The target is ribosomal-protein-alanine N-acetyltransferase from Rhizobiaceae.

Target sequence: MAPSKAEFPTLVTERLRLREASMDDRDDFHALISIPEVTRFSNWVDAPKMAQIERSLRWMIKIFPKGTGCSWIIEDRVSGQLLGAIRFNSFDKHARCAELGYELHPSAWGKGLMSEAARAIVQCGFDVFSLNRIEAWTLPGNTASDRVLEKAGFQYEGTLRQKA

Starting nanobody, numbered sequentially: QVQLQESGGGLVQPGGSLRLSCIASGRIDNINAMGWFRQVPGKERTFVSGIDWEEGDTYYVNSVKGRFTISRDRAKNTVYLQMNSLKPEDTAVYYCAASYNFLQIRYWGQGTQVTVSS

Predicted complex (target, then binder):
């Protein structure tokens, strides 16, 4: 008896398709994460190697069937260009809460595209994943990310703090 | 929520050794990478070393290769950084870091000071 896979919640917005990641995304995703401006506040390494990108993609692919998160590739709806990724990094099943994370290609900045994506997955989180709450954390000084979250309806509760 | 607790920093002479430890606790189900960053006053935190939690692959910034070794004990949710052949330029606050992947650092420890002076 093979386990059923729940169908991945592909989302379509005015300008975007939010789809499941695949290993075919590795070159485009590597190019995105190699842009310093994309990773300024979140970069694990300055110039990530392809092996690290492949590991990230495998993680992004596995968290949905594992039931511990969900990750979407952000595509331009017309051209099919990979613009970024947005995800629920983790689920707290007791609190029915998820944590949001994302990256976006600089060519897509300033056009409301990340807020458009965030609103779609927030709605999906409530409707499909039955969440009570969706949280996001930003590093101090990441005002662009703060604005994206604000436009998507998040309430700012303070600068993200490291725990003691 | 994940908490990271560092230990093992201190003062050491050039050429000496230190071993840093970092214990992770809390909601760690999706933590897939841990590692170490360091920060010199007035500069941004920079990557030192990382380890893939499940597969065990290790990564190092060039300046520490051959001198530092990262390892983990999955049963204890602990990552270690063995620092050998320490140099004055290794002086920094060392922060434990945890990530859902290698791309976004989600959790930081409070930092432990490493001072290498003659």
């Amino acid at each position: 008896m093979a386990p059923s896979k729940a169908e991945f919640p592909t989302l379509v917005t005015e300008r975007l398709r939010l789809r499941e990641a695949s290993m075919d995304d590795r070159d485009d995703f590597h190019a995105l994460i190699s842009i310093p401006e994309v990773t300024r506040f979140s970069n694990w390494v300055d110039a990530p190697k392809m092996a690290q990108i492949e590991r990230s993609l495998r993680w992004m692919i596995k968290i949905f069937p594992k039931g511990t998160g969900c990750s979407w590739i952000i595509e331009d709806r017309v051209s099919g260009q990979l613009l970024g990724a947005i995800r629920f990094n983790s689920f707290d099943k007791h609190a029915r809460c998820a944590e949001l994370g994302y990256e976006l290609h600089p060519s897509a900045w300033g056009k409301g595209l990340m807020s458009e994506a965030a609103r779609a997955i927030v709605q999906c989180g409530f409707d499909v994943f039955s969440l009570n709450r969706i949280e996001a954390w930003t590093l101090p000084g990441n005002t662009a990310s703060d604005r994206v979250l604000e436009k998507a309806g998040f309430q700012y509760e303070g600068t993200l703090r490291q725990k003691a | 929520q994940v908490q990271l607790q560092e230990s093992g920093g201190g003062l050491v002479q050039p050429g000496g050794s230190l071993r840093l430890s970092c214990i992770a606790s809390g909601r760690i189900d999706n933590i897939n990478a841990m590692g170490w960053f360091r920060q010199v006053p007035g500069k941004e935190r920079t990557f030192v070393s990382g380890i893939d939690w499940e597969e065990g692959d290790t990564y190092y910034v060039n300046s520490v290769k051959g001198r530092f070794t990262i390892s983990r004990d999955r049963a204890k949710n602990t990552v270690y950084l063995q620092m050998n052949s320490l140099k004055p330029e290794d002086t920094a606050v060392y922060y434990c870091a945890a990530s859902y992947n290698f791309l976004q650092i989600r959790y930081w420890g409070q930092g432990t000071q490493v001072t290498v002076s003659s």

All structures and outcomes here are computed predictions, not measurements.

## Design 1

Within the binder, swapping E to S at position 55 and L to G at position 103 greatly decreases predicted affinity. In CDR3, L103 rests against target F29, I33 and S56, while E55 in CDR2 only grazes target R55. The variant cannot be placed reliably. Losing leucine's hydrophobic packing is the likelier cause, though neither swap is isolated.

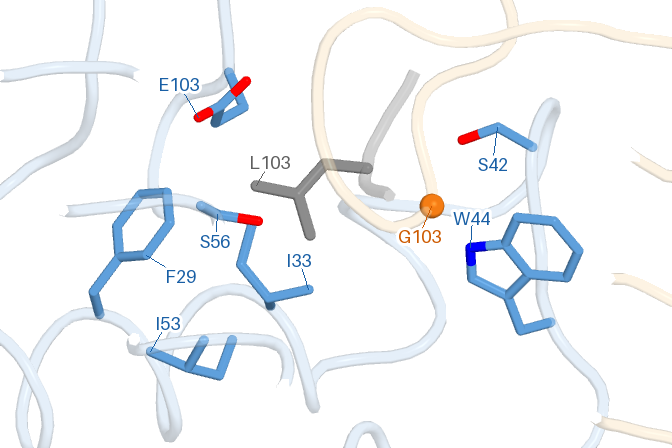
L to G at position 103, old side chain gray and new orange, with target residues including F29, I33 and S56 in blue. Here and below, any dashes link polar atoms that lie close in one sampled model; a bond that most other predictions lack is treated as absent in the text.

## Design 2

Carrying N to I at position 30 and S to F at position 99, the binder is predicted to bind less well than the current lead. In CDR1, N30 hydrogen-bonds to target T68 and the backbone of N89. Isoleucine's nonpolar side chain cannot do this and lies against target S90 instead. The binder shifts, and its positions 33, 37, 99 and 105 lose their packing against target W44.

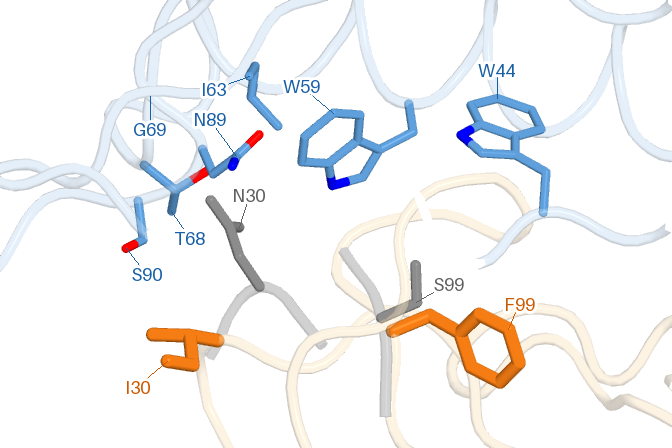
N to I at position 30 and S to F at position 99, with target W44, T68, N89 and S90.

## Design 3

Swapping E to Q at position 55 and Y to M at position 100 is classed by prediction as affinity-reducing. Binder Q55 settles against target R55. M100 keeps target W59 and N89 but misses S90 and E99, which tyrosine's broad ring reaches. Binder R27 also loses its salt bridge to target D92, and N30 its bonds to the target backbone.

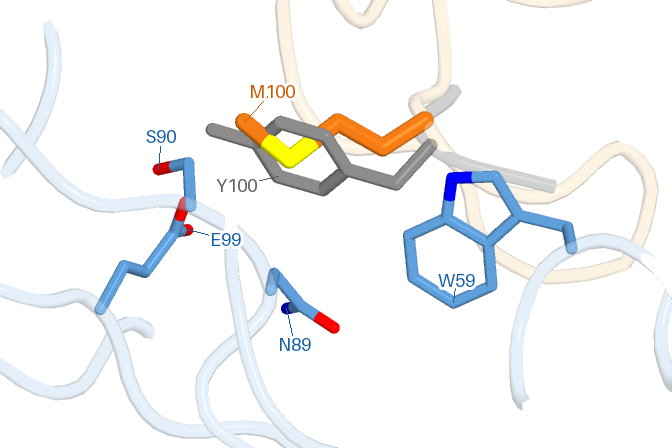
Y to M at position 100, with target W59, N89, S90 and E99.

## Design 4

With D to K at position 52 and L to F at position 103, the modelled complex seems far more loosely bound. No dependable binding orientation emerges. Binder D52 forms a salt bridge with target R55, which lysine would probably repel. Phenylalanine may also fit leucine's site poorly.

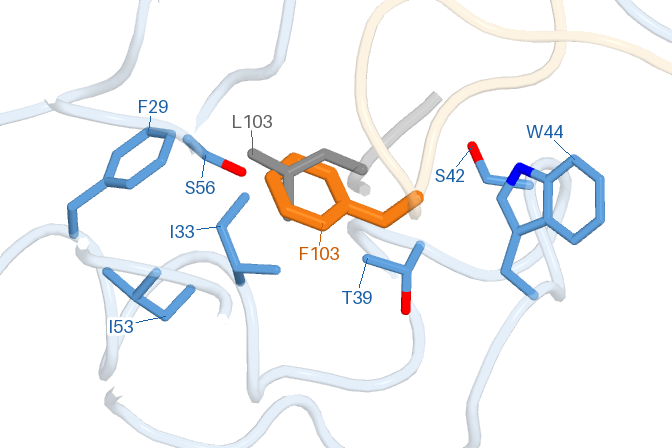
L to F at position 103, with target F29, I33, T39 and S56.

## Design 5

With N to D at position 30, D to N at position 57 and Y to T at position 107, predicted recognition is poorer than in the current lead. Binder D30 sits against target S90 without asparagine's hydrogen bonds, perhaps because its side chain has no donor. Neutral N57 gives up the salt bridge to target R55, and T107 loses a faint contact with target E99.

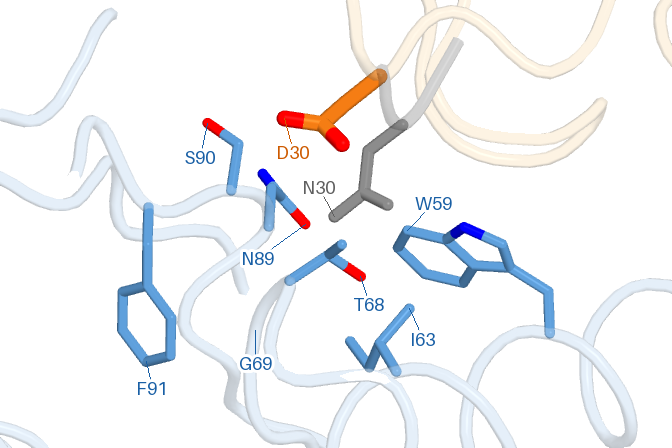
N to D at position 30, with target T68, N89 and S90.

## Design 6

The variant with N to G at position 30 and Q to S at position 104 is a weaker predicted binder than the current lead. Its placement is uncertain. Glycine removes N30's hydrogen-bonding amide, and serine may be too short to reach target R87 as Q104 does.

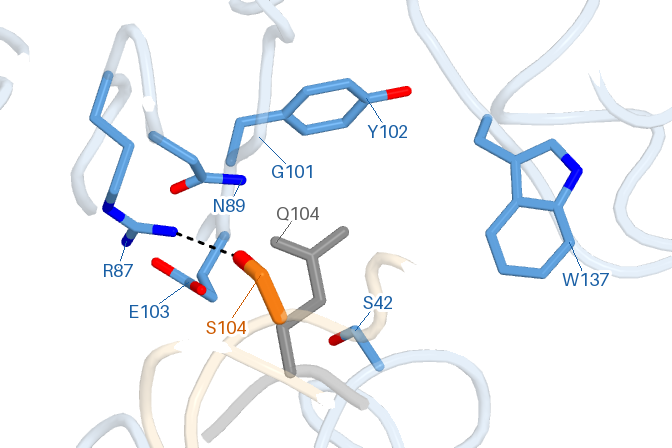
Q to S at position 104, with target S42, R87 and E103.

## Design 7

Swapping E to Q at position 55 and Y to F at position 59 leaves the binder's predicted affinity about the same. Position 55 stays marginal, and position 59 no longer leans on target Q52. Binder E54 gains a salt bridge to target K62 as R27 loses its bridge to target D92, so the changes may cancel. The starting design remains the current lead.

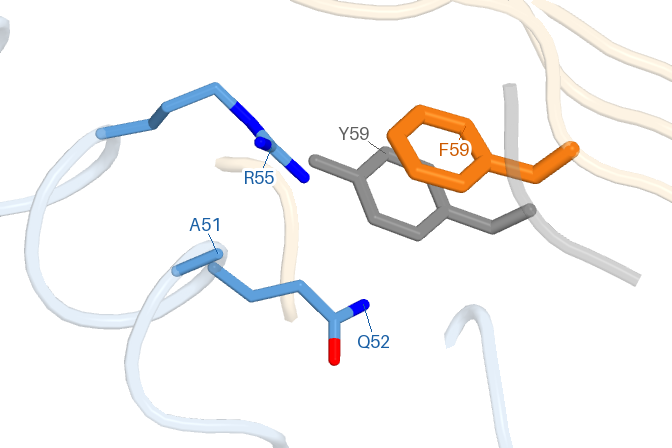
Y to F at position 59, with target A51, Q52 and R55.

## Design 8

Carrying D to E at position 52 and F to Y at position 102, the binder improves on the current lead in predicted binding. E52 preserves the negative charge and the salt bridge to target R55. Binder Y102 stays against R55 but leaves target W44. The benefit may be indirect: binder L103 now reaches target Q52 and I53, and Y107 hydrogen-bonds to target E99. Both swaps carry forward.

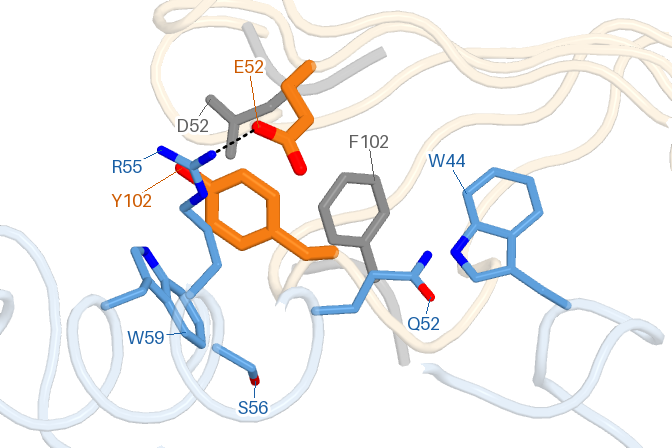
D to E at position 52 and F to Y at position 102, with target W44, Q52 and R55.

## Design 9

Swapping A to P at position 33, G to F at position 35 and L to F at position 103 is predicted to be strongly affinity-reducing. The model finds no convincing arrangement. Binder A33 and G35 lie by target W44, where proline could distort the backbone and a ring could crowd the site. Replacing L103 may also disturb its packing against target I33 and I53.

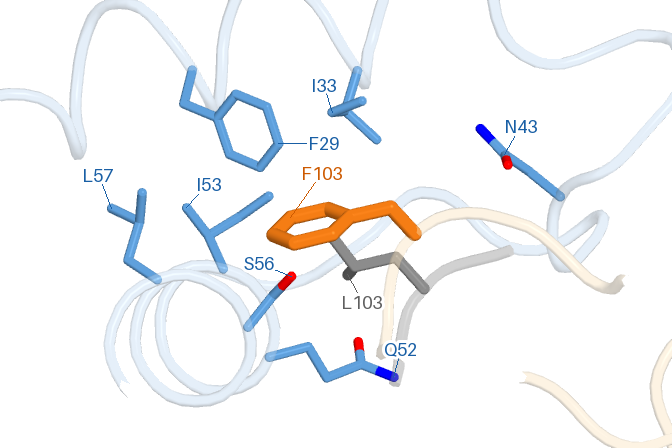
L to F at position 103, overlaid on the earlier design's pose, with target F29, I33 and I53.

## Design 10

With M to N at position 34, N to K at position 101 and I to W at position 105, the computed complex seems much looser. Its geometry is unreliable, so only the old contacts offer clues. Binder N101 lies against target W59 and I105 against target W44, where added charge and bulk may fit badly. M34 hardly meets the target, but replacing it could unsettle the nanobody's core.

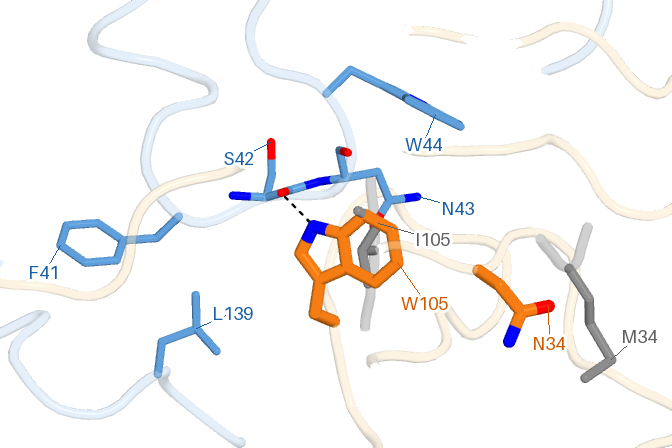
M to N at position 34 and I to W at position 105, with target S42, N43 and W44.

## Design 11

In the variant with M to I at position 34, Y to I at position 102 and Q to L at position 104, predicted recognition is far poorer than in the current lead. No trustworthy pose results. The binder loses an aromatic ring against target R55 and a polar side chain beside target S42, and either loss could matter.

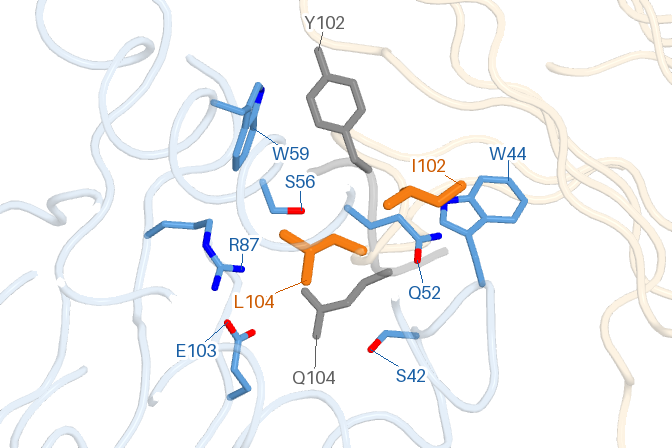
Y to I at position 102 and Q to L at position 104, with target S42, W44 and R87.

## Design 12

Set against the current lead, the variant with N to G at position 101, Y to F at position 102 and Q to S at position 104 is a much weaker predicted binder. Its contacts cannot be assigned with confidence. Phenylalanine is the starting residue at 102, so suspicion falls more on trimming the side chains that meet target W59 and S42.

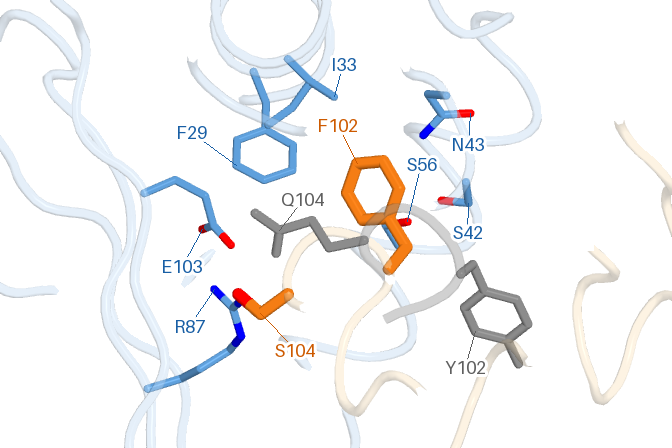
Y to F at position 102 and Q to S at position 104, with target S42, S56 and R87.

## Design 13

Within the binder, swapping E to D at position 52, N to L at position 101 and L to Y at position 103 increases predicted affinity. D52 keeps the salt bridge to target R55. L101 extends its packing beyond target W59 to S56, M60 and R87.

Y103 nestles against target F29, I33 and T39 and hydrogen-bonds to target E103. Its hydroxyl may explain why tyrosine fares better here than phenylalanine, though accompanying swaps blur the comparison. All three swaps carry forward.

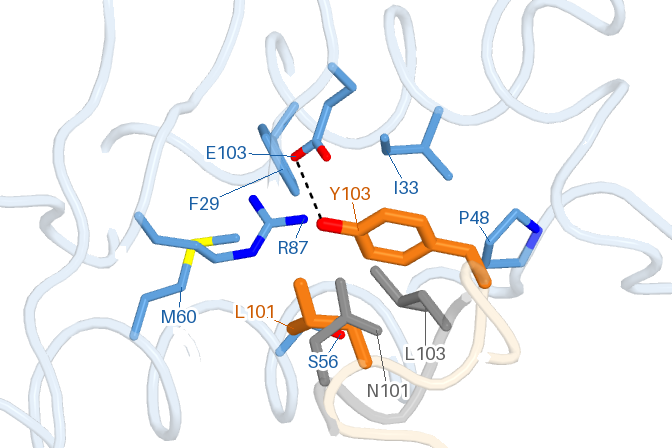
N to L at position 101 and L to Y at position 103, with target F29, I33, M60 and E103.

## Design 14

Carrying R to N at position 27, E to S at position 55 and L to F at position 101, the binder is impaired in predicted binding relative to the current lead. F101 touches the same target residues as leucine, so its contacts do not explain the drop. N27 trades packing against target D92 for a bond to the backbone of target F91. S55 loses the salt bridge that E55 makes to target R55 in the current lead, a plausible cost.

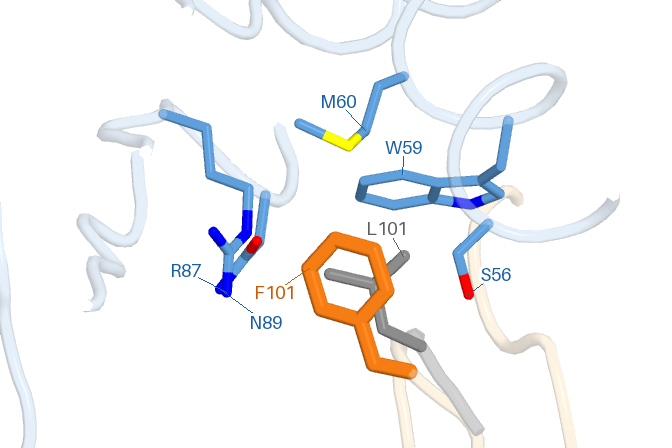
L to F at position 101, with target S56, W59, M60 and R87.

## Design 15

Swapping S to G at position 99 and Y to F at position 102 is predicted to be affinity-enhancing. Neither residue at 99 holds a steady target contact. Binder F102 loses a backbone hydrogen bond to target W44 but extends its packing from W44 and Q52 to V45, P48 and I53. This largely nonpolar patch may suit a ring without a hydroxyl, and glycine may help the loop adjust. Both swaps are kept.

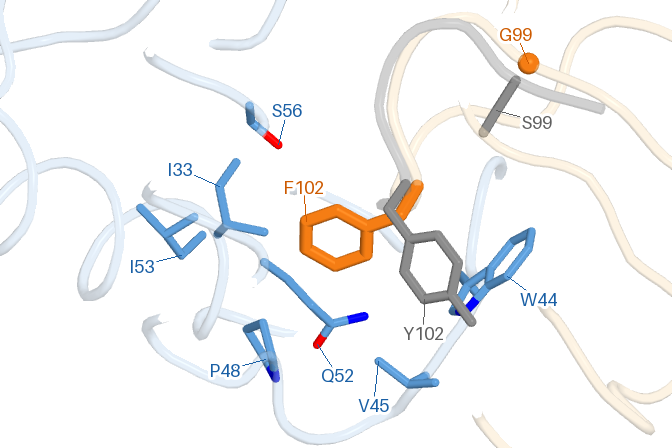
S to G at position 99 and Y to F at position 102, with target W44, V45, P48 and I53.

## The resulting binder

Design 15 is the best overall, with a confidently modelled interface and far better predicted binding than the start. Positions 52 and 102 are back to their original residues, leaving S to G at position 99, N to L at position 101 and L to Y at position 103.

Final sequence: QVQLQESGGGLVQPGGSLRLSCIASGRIDNINAMGWFRQVPGKERTFVSGIDWEEGDTYYVNSVKGRFTISRDRAKNTVYLQMNSLKPEDTAVYYCAAGYLFYQIRYWGQGTQVTVSS

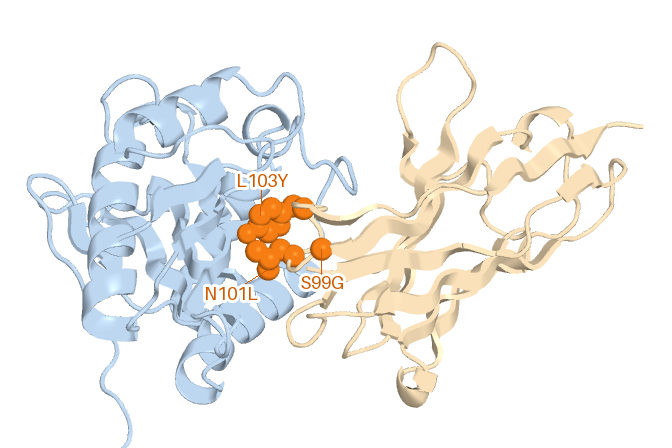
The whole final complex, target pale blue and binder pale orange, with side chains that differ from the start as orange spheres.

## What the target wants

Every design combines swaps, so preferences at single positions are inferred. The predictions favor a hydrophobic, largely aromatic CDR3 stretch: Y100 and L101 around target W59, F102 on the target's W44 patch, and Y103 against target F29 and I33 with a hydrogen bond to target E103.

Around it, they favor polar partners: N30 bonding to target T68 and N89, Q104 to target R87 and E103, and acidic residues at 52 and 57 pairing with target R55.

They disfavor designs that replace binder N30 or Q104, put a positive charge at 52 or 101, or strip 101 or 103 to glycine. Designs with phenylalanine at 103, or with added bulk near target W44 at binder positions 35, 99 or 105, also fare poorly.